# Side-chain changes in a minibinder against a phage ABA sandwich protein

The starting design is a helical minibinder of 65 residues that has no well-defined seat on its target, a phage ABA sandwich domain-containing protein from Pseudomonas. All structures and binding effects described here are computed, and would need confirming by experiment.

Target sequence: MTDNELLQLSAKAMGFELEYRRGSDAFYYDDPDSGREQWQPLSDEGQAVRVAVELQLSILWFTNLQYVMVERGGFGENIGWTDDADRGSALCRAITVVAAQIGSTLP

Starting binder: MSREEFEEVVRRLRRALKFPERFVEMFEDDDGARAIVEDALEPEVREEVLGDPELFRRVLEEVRR

The two are predicted to dock like this:
Amino acid sequence: MTDNELLQLSAKAMGFELEYRRGSDAFYYDDPDSGREQWQPLSDEGQAVRVAVELQLSILWFTNLQYVMVERGGFGENIGWTDDADRGSALCRAITVVAAQIGSTLP
Amino acid sequence: MSREEFEEVVRRLRRALKFPERFVEMFEDDDGARAIVEDALEPEVREEVLGDPELFRRVLEEVRR
């Protein structure tokens, strides 16, 4: 899946409606607490954690192998890193991919 | 190791292998399987599995089935 597909399907899983804005080449949603903001769970750890909480995703760390796995039932993904500074972005991507897998099954 | 404990080890390793094709390929080799066992199991359990060659072989056979 492309990053744009991941964003659209993860938002669908969360029940968010996205507006694409050509000027910024980005998707926006209505956050109940902060208002209109960019949908970026691939990089925003706060948004990614909300996704994992709402969808009740399991997070498993394989520390020596430098992978994180996110899963729920038959949905899952793992993302590796080489630099420990990238663990947050790896987790964000794993969460967003699994949310997109879930979203892809919704009507 | 009891039957229940053995079945739990197999379940945990199968969970670890569920999604990453790289881990599945790594698990085909015994050294790669040791690395996954090291990461996927709790310390006391992995020490028991890795320290007992017959148990290690039986665990790998069952997970690979």

1. A16Y/F19Y puts two tyrosines into the binder's first helix, where neither original residue has contacts that can be trusted. The pair is predicted to impair binding, and the start remains the running best. The variant's placement is also uncertain, so no contact explains the loss.

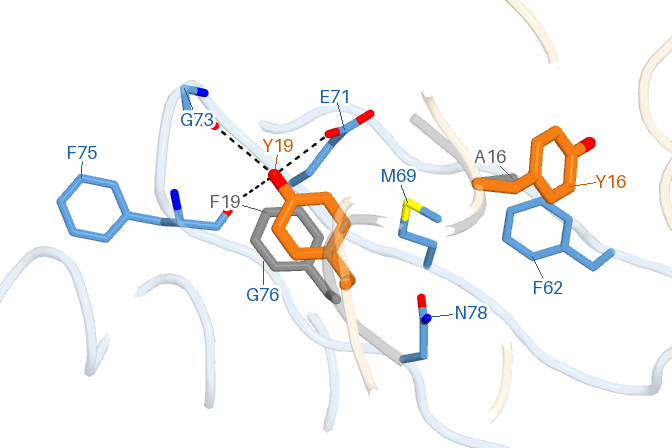
A16Y/F19Y near target Phe62, Met69, Glu71 and Phe75, with old side chains gray, new ones orange and target residues blue. These views use one predicted model apiece and draw its polar contacts as dashes; the text follows the consensus of the predictions, so the two can differ.

2. F19R exchanges the same phenylalanine, still without a defined partner, for a positively charged side chain. It underperforms in silico and is dropped. No clear binding mode emerges, though the result may reflect a preference for a nonpolar ring here.

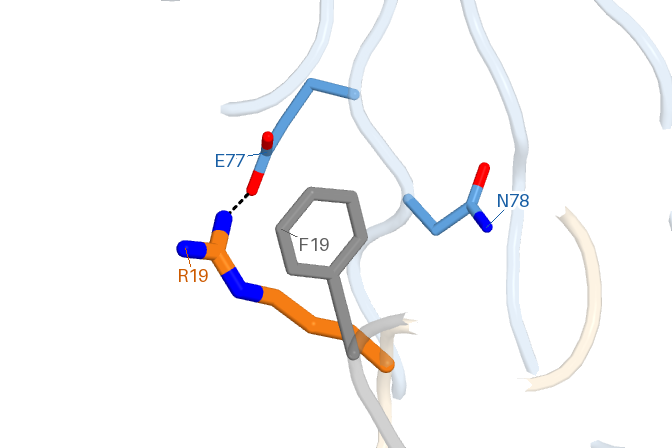
F19R near target Glu77 and Asn78, with the old binder laid onto the new pose.

3. D31E/I36L makes two conservative changes in the third helix, at positions with no assignable contacts. The modelled interface improves, and this becomes the running best. The binder now settles against the target's strands and adjoining loops, with its Leu36 against target Leu65, while its Glu31 finds no lasting partner. Leucine may fit that hydrophobic spot better than β-branched isoleucine, but the two changes are not separated.

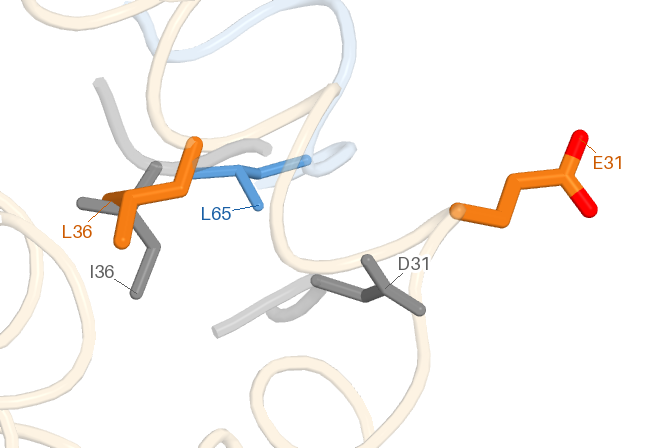
D31E/I36L, shown with target Leu65.

4. F19R/D39E alters two well-connected binder residues. Phe19 lies across target Met69, Glu71 and Phe75 to Glu77, its backbone hydrogen-bonded to target Asn78. Asp39 nestles against target Phe62 to Leu65, hydrogen-bonding to that loop's backbone at Thr63, Asn64 and Leu65 and to the Asn64 side chain. The changes are expected to reduce affinity sharply and are discarded. The docking becomes indistinct, plausibly because arginine cannot replace the ring's packing, glutamate overreaches the loop, or both.

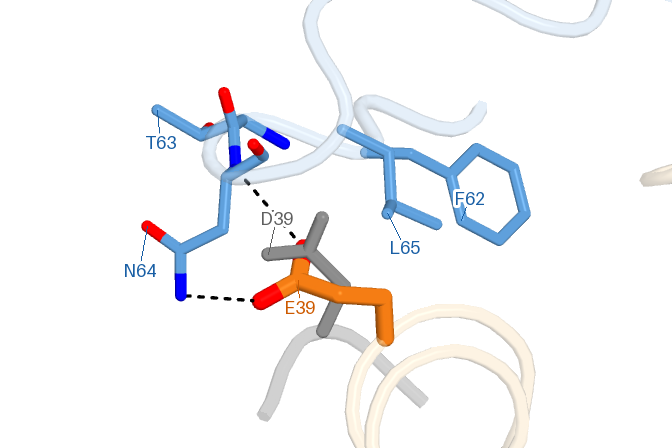
D39E beside target Phe62, Thr63, Asn64 and Leu65.

5. K18R/L36V replaces binder Lys18, which forms a salt bridge with target Glu71 and a hydrogen bond to the target's Gly73 backbone, and shortens binder Leu36 opposite target Leu65. This variant underperforms the running best in silico. Its position is no longer well defined; valine may fall short of the target, although the arginine could also contribute.

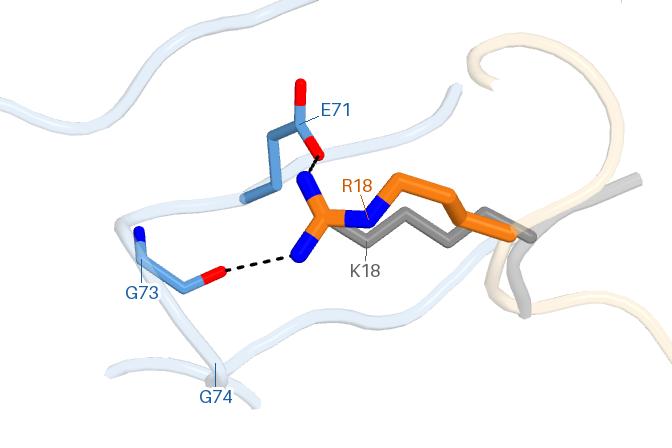
K18R with target Glu71, Gly73 and Gly74.

6. A16S/L17R makes the first helix more polar. Binder Ala16 rests on target Phe62 and hydrogen-bonds through its backbone to target Tyr67, which binder Leu17 only grazes. The modelled interface deteriorates badly. With the binder no longer reliably placed, one can only infer that a hydroxyl, a charge or both sit poorly beside these aromatic rings.

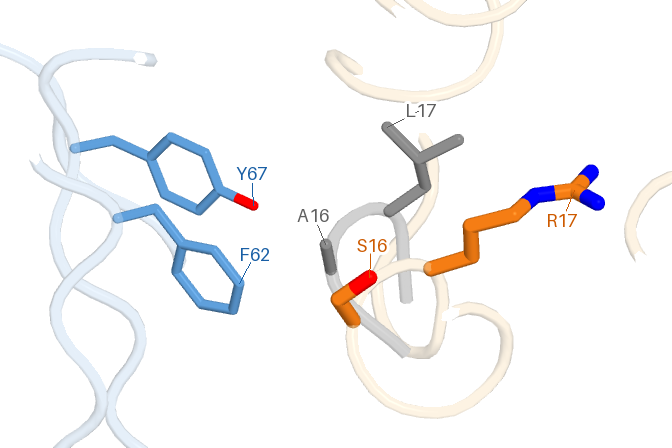
A16S/L17R near target Phe62 and Tyr67.

7. F19E/M26W takes the binder's Phe19 ring off the target strands around Met69 and Glu71, and enlarges binder Met26, which touches target Leu65. The combination is predicted to impair binding severely. No dependable arrangement remains. A carboxylate might be repelled by target Glu71, and tryptophan might crowd the loop.

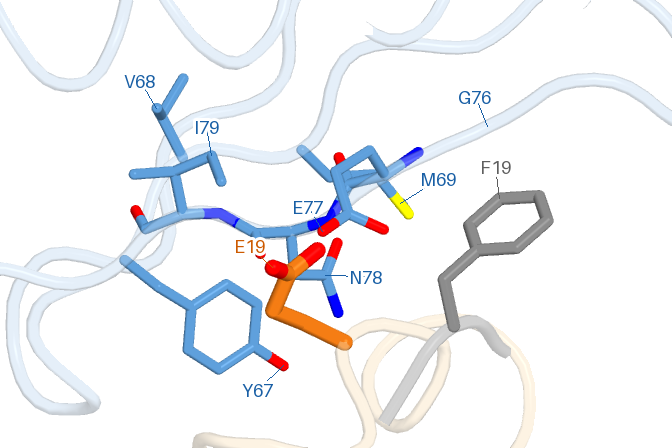
F19E near target Met69, Gly76, Glu77 and Asn78, with the variant laid onto the earlier design's pose.

8. A16Y, now alone, substitutes a large ring for the methyl group that meets target Phe62. It is expected to reduce affinity greatly, so alanine stays. The binder loses its defined seat, which suggests that the helix lies too close to the target here to accommodate tyrosine.

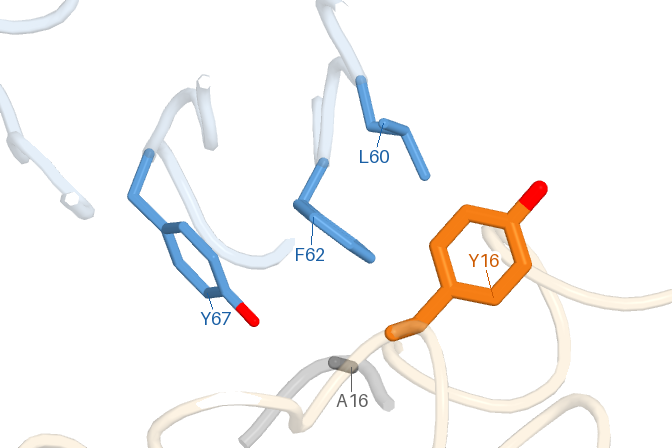
A16Y with target Leu60, Phe62 and Tyr67.

9. E21A/L36Y trims binder Glu21, which has no persistent target contact, and puts an aromatic in place of the leucine facing target Leu65. The modelled interface deteriorates, and neither change is kept. The variant's orientation is uncertain. Tyrosine may be too bulky at binder position 36, though an effect of losing the glutamate cannot be excluded.

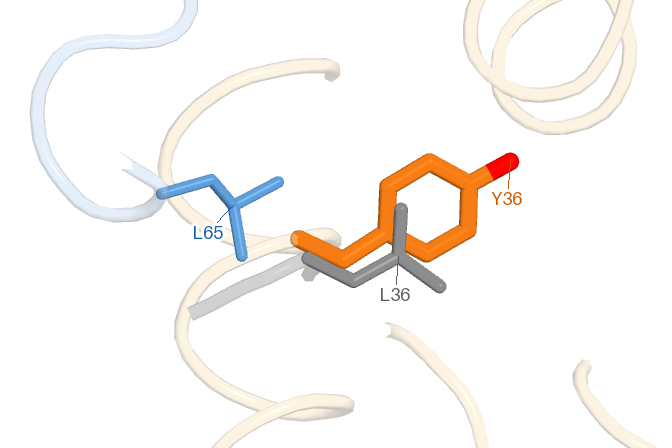
L36Y beside target Leu65.

10. R15P/A35Y changes binder Arg15, which brushes target Leu60, Met69 and Glu71, and binder Ala35, which sits against target Asn64 and Leu65. In silico, the variant underperforms by a wide margin. It has no settled placement; proline probably disrupts the first helix, and tyrosine may also collide with the target loop.

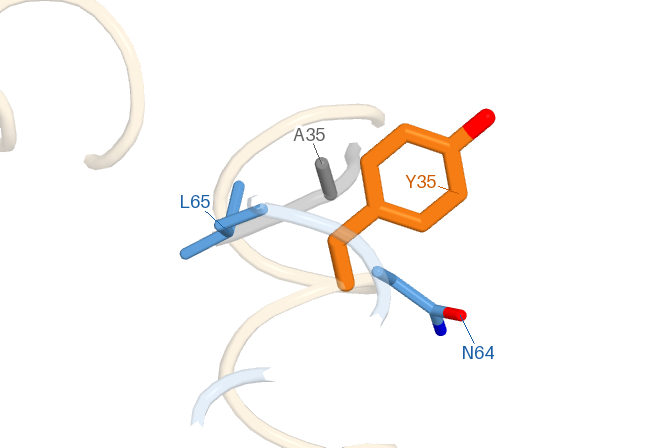
A35Y near target Asn64 and Leu65.

11. P20S/E38Y changes two marginal contacts: binder Pro20, in the loop after the first helix, skims target Asn78, and binder Glu38 skims target Asn64. The pair is predicted to improve binding greatly and joins the running best. Ser20 lies against and hydrogen-bonds to target Asn78, while Tyr38 leans on target Asn64. Binder Arg15, Phe19 and Phe23 gain packing against target Leu60, Gly74 and Phe62, respectively. Meanwhile, the binder gives up its Ala16 backbone bond, its Lys18 salt bridge and its Ala35 contact with target Asn64. This looks like a favorable reseating, to which either change could contribute.

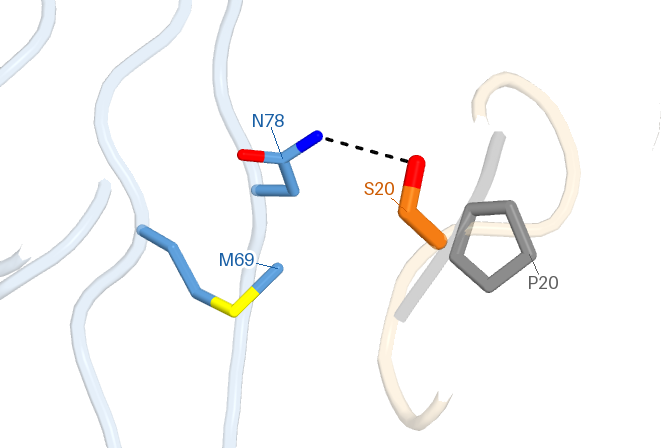
P20S with target Met69 and Asn78.

12. F23A/L36R removes a ring in the binder's second helix that contacts target Phe62, Leu65, Tyr67, Met69 and Asn78, and puts a charge at binder Leu36, now against target Phe62. The changes are expected to reduce affinity steeply and are not retained. The complex becomes ill defined, probably because a hydrophobic cluster is hollowed out, made to take a charge, or both.

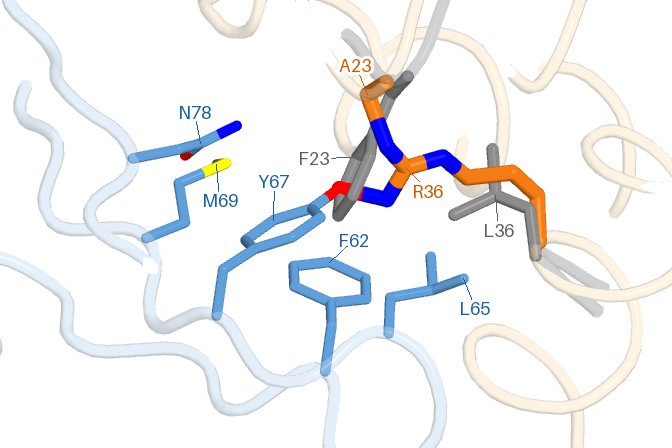
F23A/L36R among target Phe62, Leu65, Tyr67, Met69 and Asn78.

13. V24A/A35L shrinks binder Val24, which has no regular target partner, and enlarges binder Ala35, now just within reach of target Leu65. This variant outperforms the running best in silico and replaces it. Ala24 stays out of the interface and Leu35 makes the same glancing contact. Elsewhere, binder Arg15 trades packing against target Leu60 for a hydrogen bond to the target's Gly73 backbone, and binder Ala40 meets target Phe62. The benefit may therefore be indirect, through a small shift of the helices.

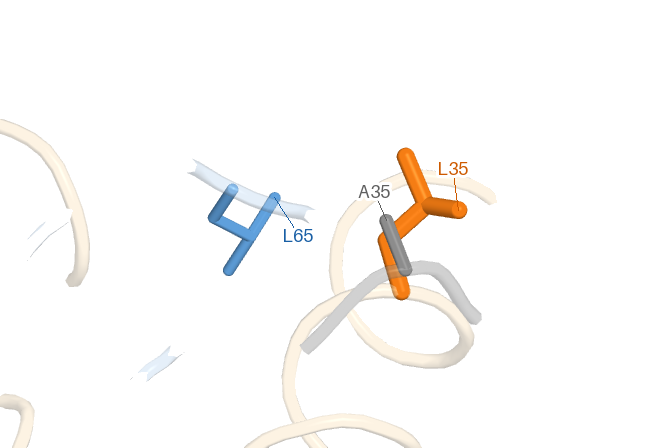
A35L beside target Leu65.

14. E28L makes a second-helix position hydrophobic where the glutamate has no sustained contact with the target. The change is predicted to impair binding and is left behind. Leucine finds no partner either, although binder Arg22 now reaches target Tyr67. The contacts do not account for the result.

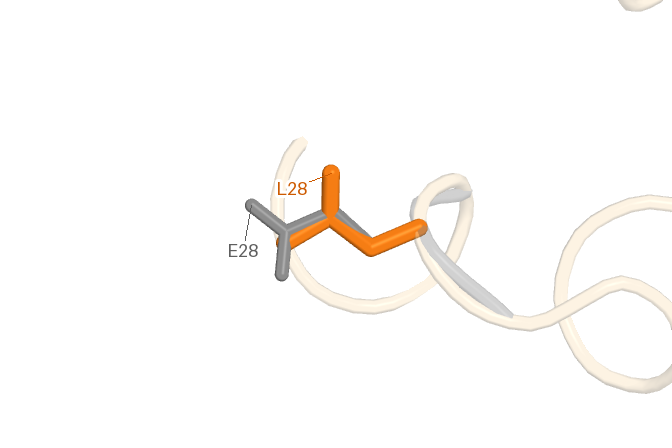
E28L, with no target residue close enough to draw.

15. M26V swaps the flexible binder methionine on target Leu65 for a short, branched side chain. The modelled interface deteriorates markedly, so methionine stays. Valine still contacts target Leu65, binder Leu35 closes onto it too, and binder Arg22 meets target Tyr67, but binder Phe23 loses target Met69. Valine's shorter reach or lower helix propensity may shift the second helix and its aromatic ring.

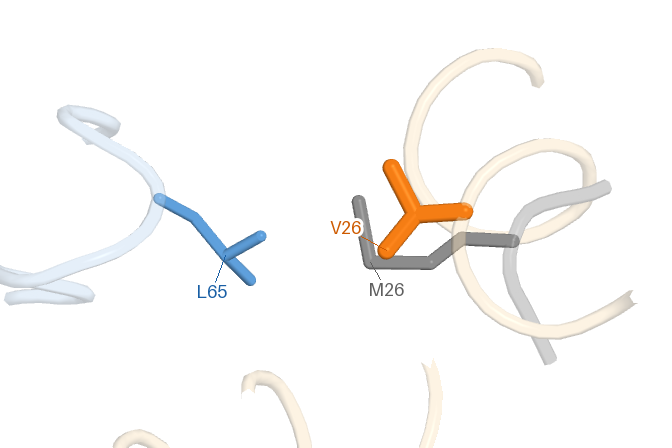
M26V beside target Leu65.

16. R11E reverses a charge in the first helix, where binder Arg11 has no consistent target contact. It is expected to enhance affinity and is carried forward. Glu11 does not engage the target either, so direct contacts offer no explanation. Reduced repulsion within this arginine-rich helix is one possibility.

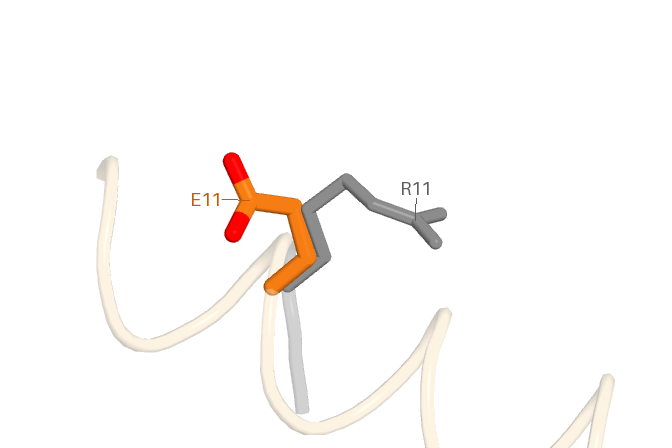
R11E, with no target residue near enough to show.

The best design overall is variant 16, which carries R11E/P20S/V24A/D31E/A35L/I36L/E38Y. It far outperforms the start in silico and has a confidently modelled interface.

Final binder: MSREEFEEVVERLRRALKFSERFAEMFEDDEGARLLVYDALEPEVREEVLGDPELFRRVLEEVRR

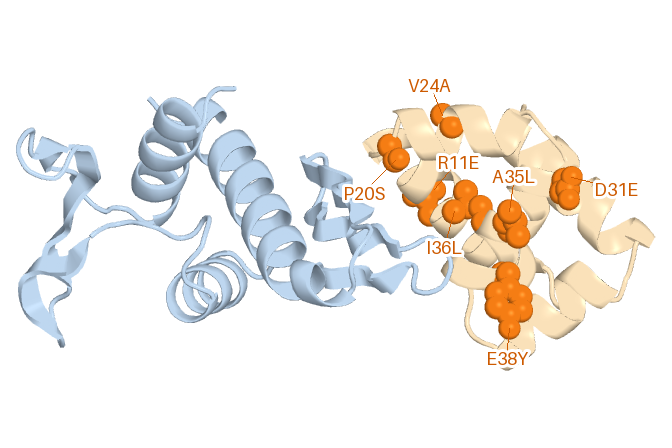
The final complex, with the target pale blue, the binder pale orange and side chains that differ from the start as orange spheres.

The predictions favor a binder that covers this target's exposed strands and loops with nonpolar side chains and secures the edges with polar ones. At the center, binder Phe19 lies over target Met69, Glu71 and Gly74 to Gly76, while binder Phe23 sits among target Phe62, Leu65, Tyr67, Met69 and Asn78. Around them, the models favor a long, flexible Met26 against target Leu65, with binder Leu36 and Ala40 against target Phe62. At the edges, the binder's short Asp39 hydrogen-bonds to the target's Thr63 to Leu65 loop, its Ser20 (introduced together with Tyr38) bonds to target Asn78, and its Arg12 and Arg15 form salt bridges with target Glu71.

On the binder, single changes argue against tyrosine at 16, arginine at 19, valine at 26 and leucine at 28. With less certainty, because they come only in pairs, the predictions also disfavor proline at 15, loss of the ring at 23, a longer acid at 39, and β-branched, aromatic or positively charged side chains at 36.